Student: The target is a PQQ-like domain-containing protein from Hymenobacter, with this sequence: MISSERNKVLVDGSVFYQTRYHITQLLELAEMYLLVEVSPLGILYNDNVTAISPAGELLWKAQVLPSVSGAVDNPYMSVRETEGQLWASNWLGWAVQLDPANGHILQKVWTK

The starting design is a 64-residue minibinder: MKVRELVYMAIDKIKKHGARRTEETYKDYFRTTAAQHGYDLDDFSDEEMKEAKRIVKEDMKAAQ

The predicted pose of the binder on its target:
Amino acid sequence: MISSERNKVLVDGSVFYQTRYHITQLLELAEMYLLVEVSPLGILYNDNVTAISPAGELLWKAQVLPSVSGAVDNPYMSVRETEGQLWASNWLGWAVQLDPANGHILQKVWTK
Amino acid sequence: MKVRELVYMAIDKIKKHGARRTEETYKDYFRTTAAQHGYDLDDFSDEEMKEAKRIVKEDMKAAQ
């Protein structure tokens, strides 16, 4: 059983992986787990989506979402899998499709 | 920090950002706002979560 608590990923109650900041989402995929981290207010952390292997090894961190309107603090808020595609969204209405092989942005969509 | 304060902060962000007023948006904003202040959603009692959901429903209703 995989789950998260604070900054720890747990498998059968044992720490499997530890992030720097609070994990708000854990998405289980066929060949990896995706983690969304949220830093405390005032701490810049935009590469906040991390993929880890079933063995607990870092695979990649998602490409940082390009700045919109010059904003420096622009982390991802959520991730989802839809029709076999990985998507991540920020606070400002941008959603990006991520390449599961390397976390690079394949396309960017305005959702408002 | 009380759950209602976090909920109102999340709602304020939704309004300022012009985000869509869907249940998913409210959940995402609340979860993220709580984490920024050091809370998991599981830190809140069932009664606190009921209050949060009530406030969200009222805000959604007012926005039509």
């Amino acid at each position: 059983m995989i789950s998260s608590e604070r900054n720890k990923v747990l498998v059968d109650g044992s720490v499997f992986y530890q992030t720097r900041y609070h994990i708000t989402q854990l998405l289980e995929l066929a060949e990896m787990y995706l983690l969304v981290e949220v830093s405390p207010l005032g701490i810049l952390y935009n590469d906040n989506v991390t993929a880890i292997s079933p063995a607990g090894e870092l695979l990649w961190k998602a490409q940082v979402l390009p700045s919109v309107s010059g904003a420096v603090d622009n982390p991802y808020m959520s991730v989802r899998e839809t029709e076999g595609q990985l998507w991540a969204s920020n606070w400002l209405g941008w959603a990006v499709q991520l390449d599961p092989a390397n976390g690079h942005i394949l396309q960017k969509v305005w959702t408002k | 920090m009380k759950v209602r304060e976090l909920v109102y902060m999340a709602i304020d962000k939704i309004k300022k950002h012009g985000a869509r007023r869907t249940e998913e948006t409210y959940k995402d904003y609340f979860r993220t706002t709580a984490a920024q202040h050091g809370y998991d959603l599981d830190d809140f009692s069932d009664e606190e979560m009921k209050e949060a959901k009530r406030i969200v429903k009222e805000d959604m209703k007012a926005a039509q």

Where does it sit?

Tutor: On a patch of strands and loops. The binder's second helix lies across the target's Val38, Leu41, Met77 and Trp91, its first helix also meets Trp91, and a loop reaches the target's Arg6 and His22. All structures and binding outcomes here are computed predictions, not measurements.

Student: Is the binder mutant G18A/G38P/D40Y better than the start, worse, or the same?

Tutor: Worse, by prediction, so the start remains the incumbent, our best design so far. Its Asp40 forms a salt bridge with target Arg6 and hydrogen bonds to that residue's backbone and to His22. Tyrosine removes the charge, while replacing both glycines may stiffen their loops. The mutant has no reliable pose to show which matters.

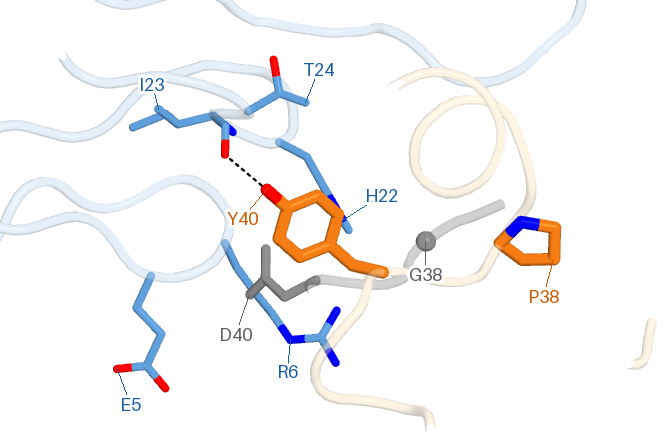
D40Y and G38P near target Arg6 and His22, with old side chains gray, new ones orange and target residues blue. Only one of the repeated predictions is pictured each time, with dashes for its possible hydrogen bonds; some don't hold up in repeat predictions, and the text doesn't count them.

Student: How does D28S/R31D affect the thermodynamic favourability of binding?

Tutor: It is predicted to go down. On the binder's second helix, Asp28 rests against target Met77 and Arg31 against target Thr24. Both replacements are shorter and one reverses a charge, so they may fit poorly, though their placement is uncertain.

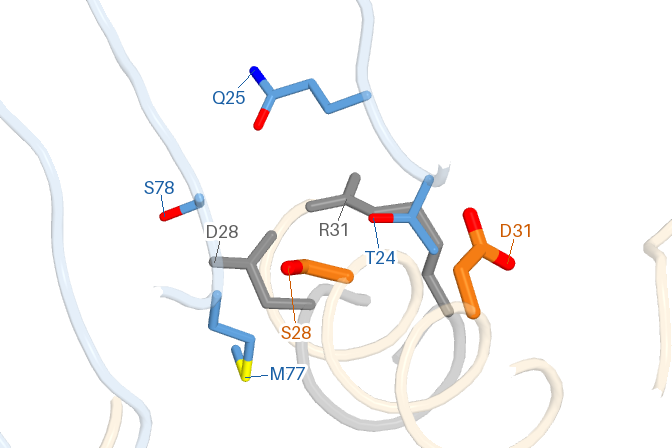
R31D and D28S beside target Thr24 and Met77.

Student: True or false: D28A/Y39W/D43E binds less tightly than the incumbent.

Tutor: True, it is expected to bind less tightly. Alanine trims the side chain meeting target Met77, tryptophan enlarges a loop residue that only grazes target His22, and glutamate lengthens the acid paired with target Arg6. No dependable structure separates these effects.

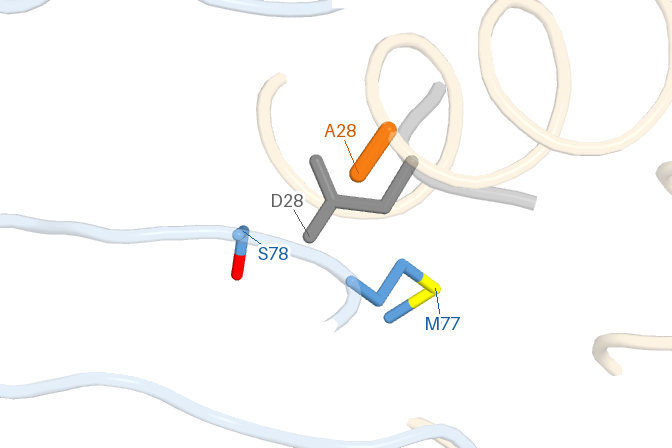
D28A beside target Met77 and Ser78.

Student: Characterise the effect of D28N/Q36E/D40S on binding.

Tutor: Very unfavourable: predicted binding suffers greatly. The binder loses charges beside target Met77 and Arg6, and gains one where Gln36 touches the target's nonpolar Val38 and Leu41. Burying an acid there could be costly, but the new contacts are unresolved.

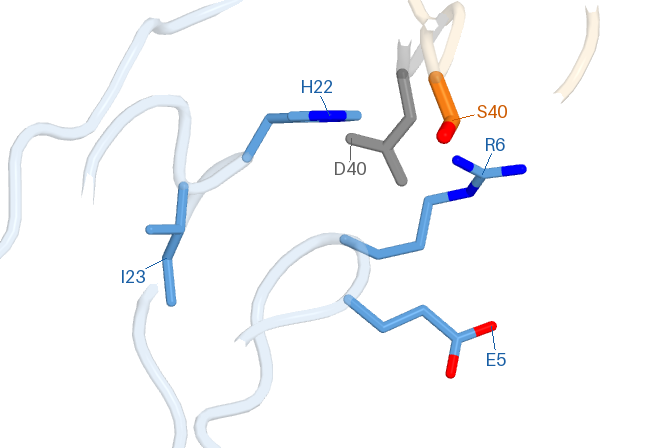
D40S overlaid on the incumbent's pose, near target Arg6 and His22.

Student: Is binding better after K13N/R31L/A35Y, or not?

Tutor: Not. It's predicted to be far worse, with no trustworthy pose. The binder's long Lys13 and Arg31 lie against target Trp91 and Thr24, and their replacements may fall short. Tyrosine may also crowd the spot where little Ala35 meets target His22 and Val38.

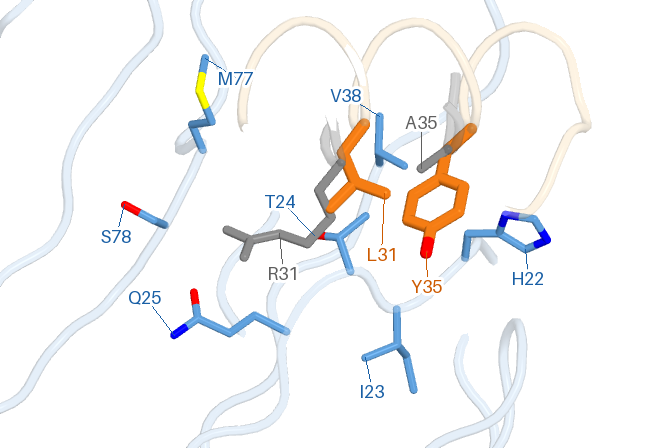
A35Y and R31L near target His22, Thr24 and Val38.

Student: Is K13M/A19V/D43Q better than the incumbent, worse, or the same?

Tutor: Far worse, as modelled. Methionine removes the positive charge beside target Trp91, valine adds bulk near target Lys112, and glutamine cannot keep the salt bridge to target Arg6. Either lost charge could matter, but the mutant cannot be placed reliably.

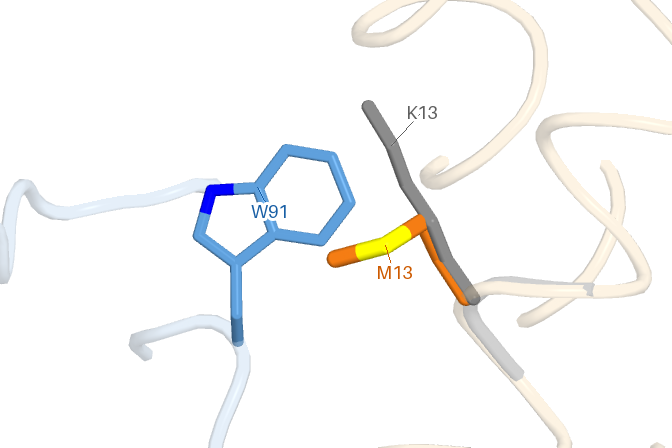
K13M overlaid on the incumbent's pose, beside target Trp91.

Student: What happens to the favourability of binding with D28E/Y39L/D40T?

Tutor: The computed favourability drops sharply. The acid against target Met77 grows longer, the binder's loop loses an aromatic ring, and threonine cannot reproduce Asp40's charge pairing with target Arg6. Without a settled pose, the cause stays open.

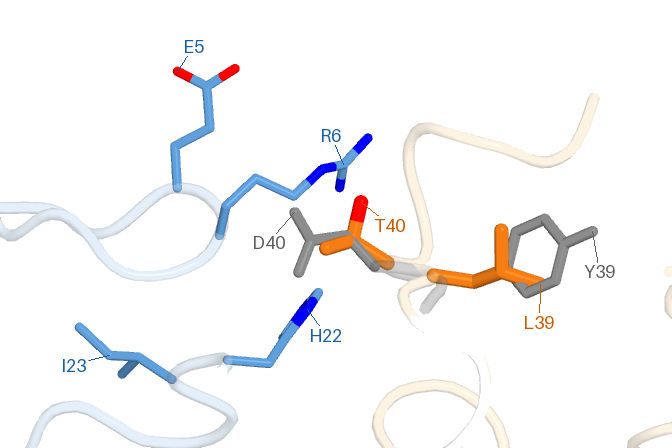
D40T and Y39L overlaid on the incumbent's pose, near target Arg6 and His22.

Student: True or false: D28F/T33L/G38H weakens binding.

Tutor: True, and greatly, in the prediction. Binder Asp28 touches target Met77, while Thr33 and Gly38 merely brush target Trp91 and His22. Every replacement is larger, so crowding is plausible, though no clear pose confirms it.

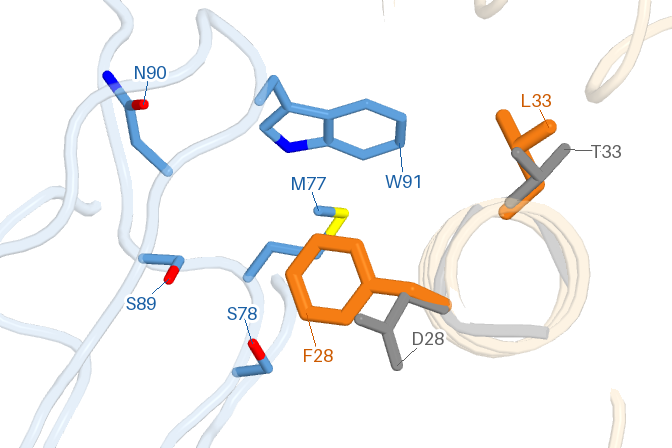
D28F and T33L overlaid on the incumbent's pose, near target Met77 and Trp91.

Student: How would you characterise H37N/Y39L?

Tutor: Unfavourable: modelled binding suffers. His37, ending the binder's second helix, leans on target Leu41, and Tyr39 skims target His22. Swapping both rings for smaller groups may remove useful packing, but the resulting arrangement is unclear.

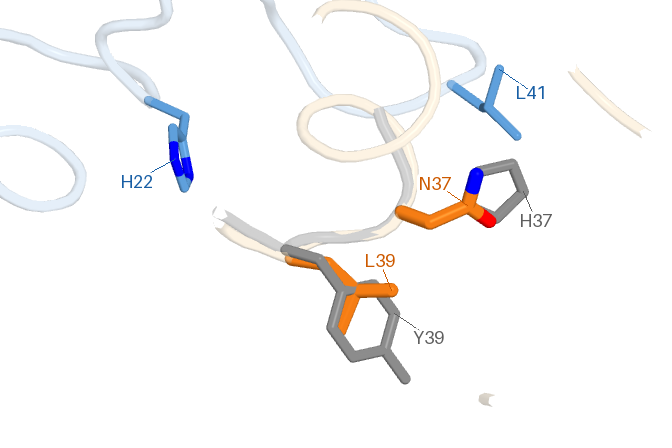
H37N and Y39L near target His22 and Leu41.

Student: Does R20P/D28K/Q36H improve binding, or not?

Tutor: No, the prediction is far worse. Proline constrains the binder's loop near target Thr111, lysine reverses the charge beside target Met77, and histidine replaces a flexible glutamine against target Val38 and Leu41. Any could contribute, and no convincing pose emerges.

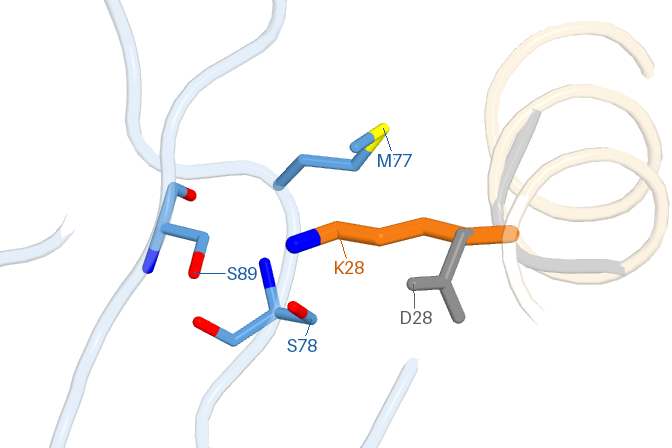
D28K overlaid on the incumbent's pose, near target Met77 and Ser78.

Student: Is R20N/T32S better, worse, or the same?

Tutor: Predicted binding is far worse. Binder Arg20 hardly reaches target Thr111, whereas Thr32 nestles against target Val38 and Trp91. Serine lacks threonine's methyl group, which suggests lost packing, but the pose is uncertain and R20N may share the blame.

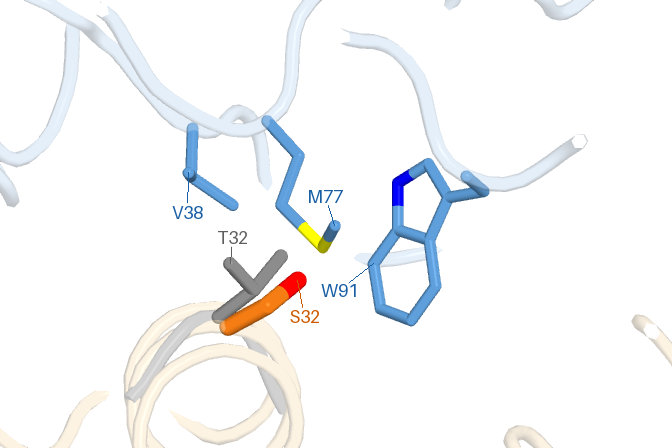
T32S overlaid on the incumbent's pose, among target Val38, Met77 and Trp91.

Student: How is the favourability of binding affected by D28M/R31K?

Tutor: It is computed to be about the same, so the incumbent stays. Binder Met28 keeps the contact with target Met77, and Lys31 still touches target Thr24, adding a hydrogen bond to its backbone. Elsewhere, binder Gln36 gains a backbone hydrogen bond with target Leu41, while Asp40 loses its salt bridge to target Arg6. Gains and losses may cancel.

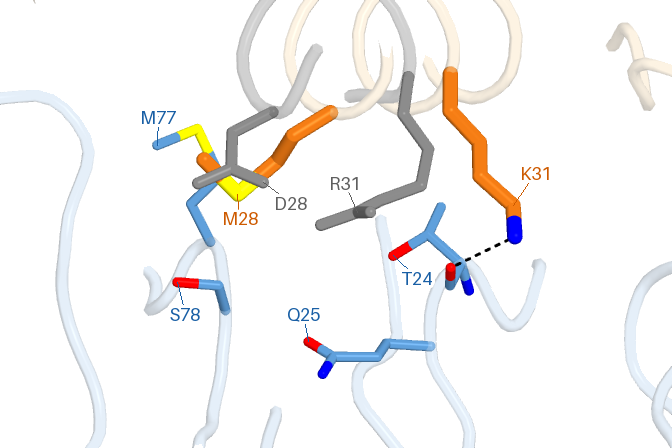
R31K and D28M beside target Thr24 and Met77.

Student: True or false: V3A/G38D/D40L binds less tightly than the incumbent.

Tutor: False; it is predicted to bind far more tightly, and becomes the incumbent. In the binder's loop, Asp38 hydrogen bonds to target His22, which glycine scarcely reaches. Leu40 trades aspartate's polar bonds for packing against target Arg6 and His22, plausibly because an arginine's chain and a histidine's ring offer surfaces that leucine can cover. Binder position 3 has no lasting contact before or after.

The second helix adjusts too. Its Asp28 gains a hydrogen bond to target Ser78, its Arg31 gains one to the backbone of target Met77, and its Thr32 now touches that methionine. Binder Ala35 loses contact with target His22, and Gln36 with target Val38. The mutations arrive together, so none earns sole credit.

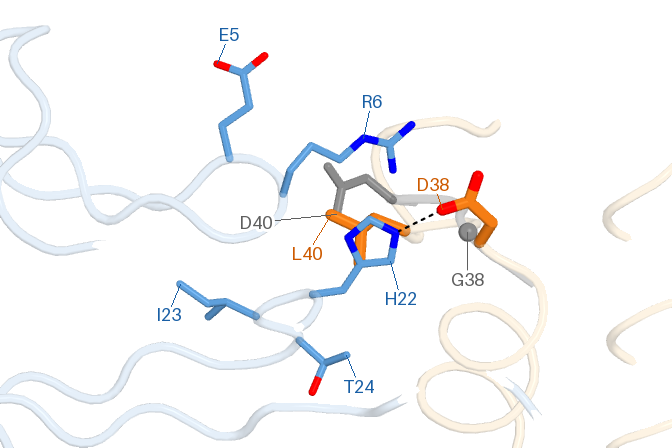
D40L and G38D beside target Arg6 and His22.

Student: Characterise the effect of R31S/A35E/D38H on this new incumbent.

Tutor: Strongly unfavourable for predicted binding. Serine is probably too short for Arg31's bond to the backbone of target Met77, glutamate brings charge and bulk toward target Val38, and histidine replaces the acid bonded to target His22. These are inferences, since the mutant's position is poorly defined.

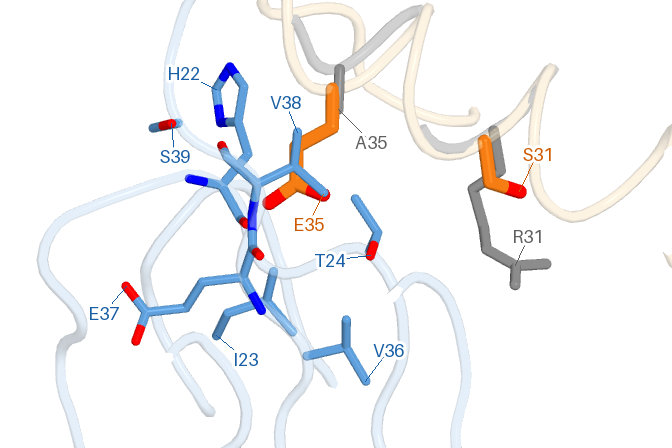
R31S and A35E overlaid on the incumbent's pose, near target Thr24 and Val38.

Student: Is binding better after Q36M/Y39M, or not?

Tutor: Better, yes, as modelled, and both mutations join the incumbent. Binder Met36 keeps glutamine's packing and backbone hydrogen bond with target Leu41, and also reaches target Trp91. A flexible, nonpolar side chain seems to suit those neighbours. Binder position 39 has no persistent target contact as either residue, though an indirect contribution is possible.

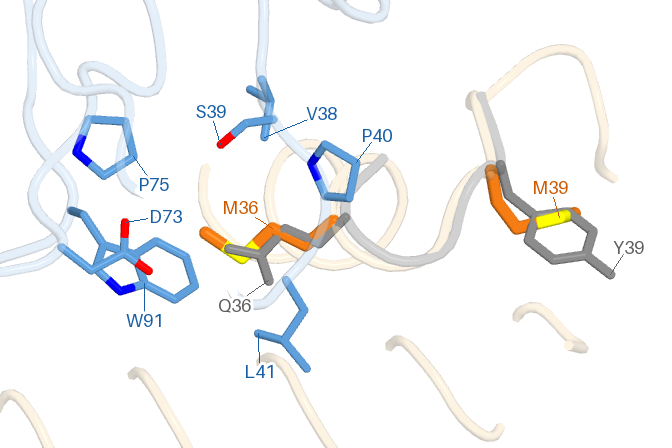
Q36M and Y39M, with target Val38, Leu41 and Trp91.

Student: Is D28L/D43E better than that incumbent, worse, or the same?

Tutor: Far worse, by prediction. Binder Leu28 touches target Met77 and Ser78, but its side chain cannot make aspartate's hydrogen bond to the serine. Binder Arg31 also loses its bond to the backbone of target Met77. Glu43 keeps the salt bridge to target Arg6, so the lost hydrogen bonds are the likelier explanation, although neither mutation is tested alone.

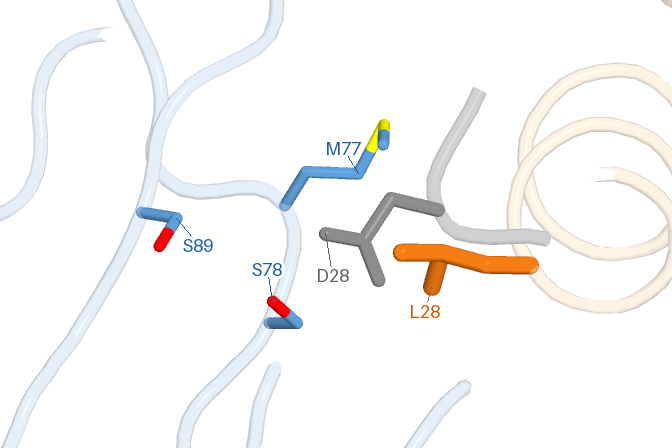
D28L beside target Met77 and Ser78.

Student: Which design is best overall?

Tutor: The one carrying V3A/Q36M/G38D/Y39M/D40L, which has a confidently modelled interface and is predicted to bind far better than the start: MKARELVYMAIDKIKKHGARRTEETYKDYFRTTAAMHDMLLDDFSDEEMKEAKRIVKEDMKAAQ

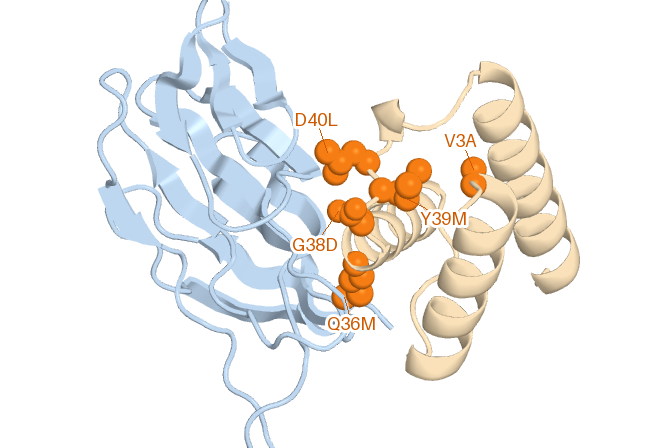
The final complex, with the target pale blue, the binder pale orange and side chains that differ from the start as orange spheres.

Student: So what does this target want from a binder?

Tutor: The predictions favour enclosing target Trp91 with the binder's Lys13, His17, Tyr29, Thr32 and a flexible, nonpolar Met36, while small Ala35 fits against target Val38. Beside that core, they favour hydrogen bonds from binder Asp28 and Arg31 to target Ser78 and the Met77 backbone, although methionine and lysine together are tolerated there in the starting design. In the binder's loop, they favour Asp38 bonding to target His22, nonpolar Leu40 covering target Arg6 and His22, and acidic Asp43 pairing with that arginine.

Every mutant combines mutations, so the warnings are tentative. The predictions argue against bulk or charge at binder position 35, trimming Thr32, removing the positive charge at 13 or 31, and giving up the hydrogen bonds around target Met77 and Ser78 for nonpolar contact alone.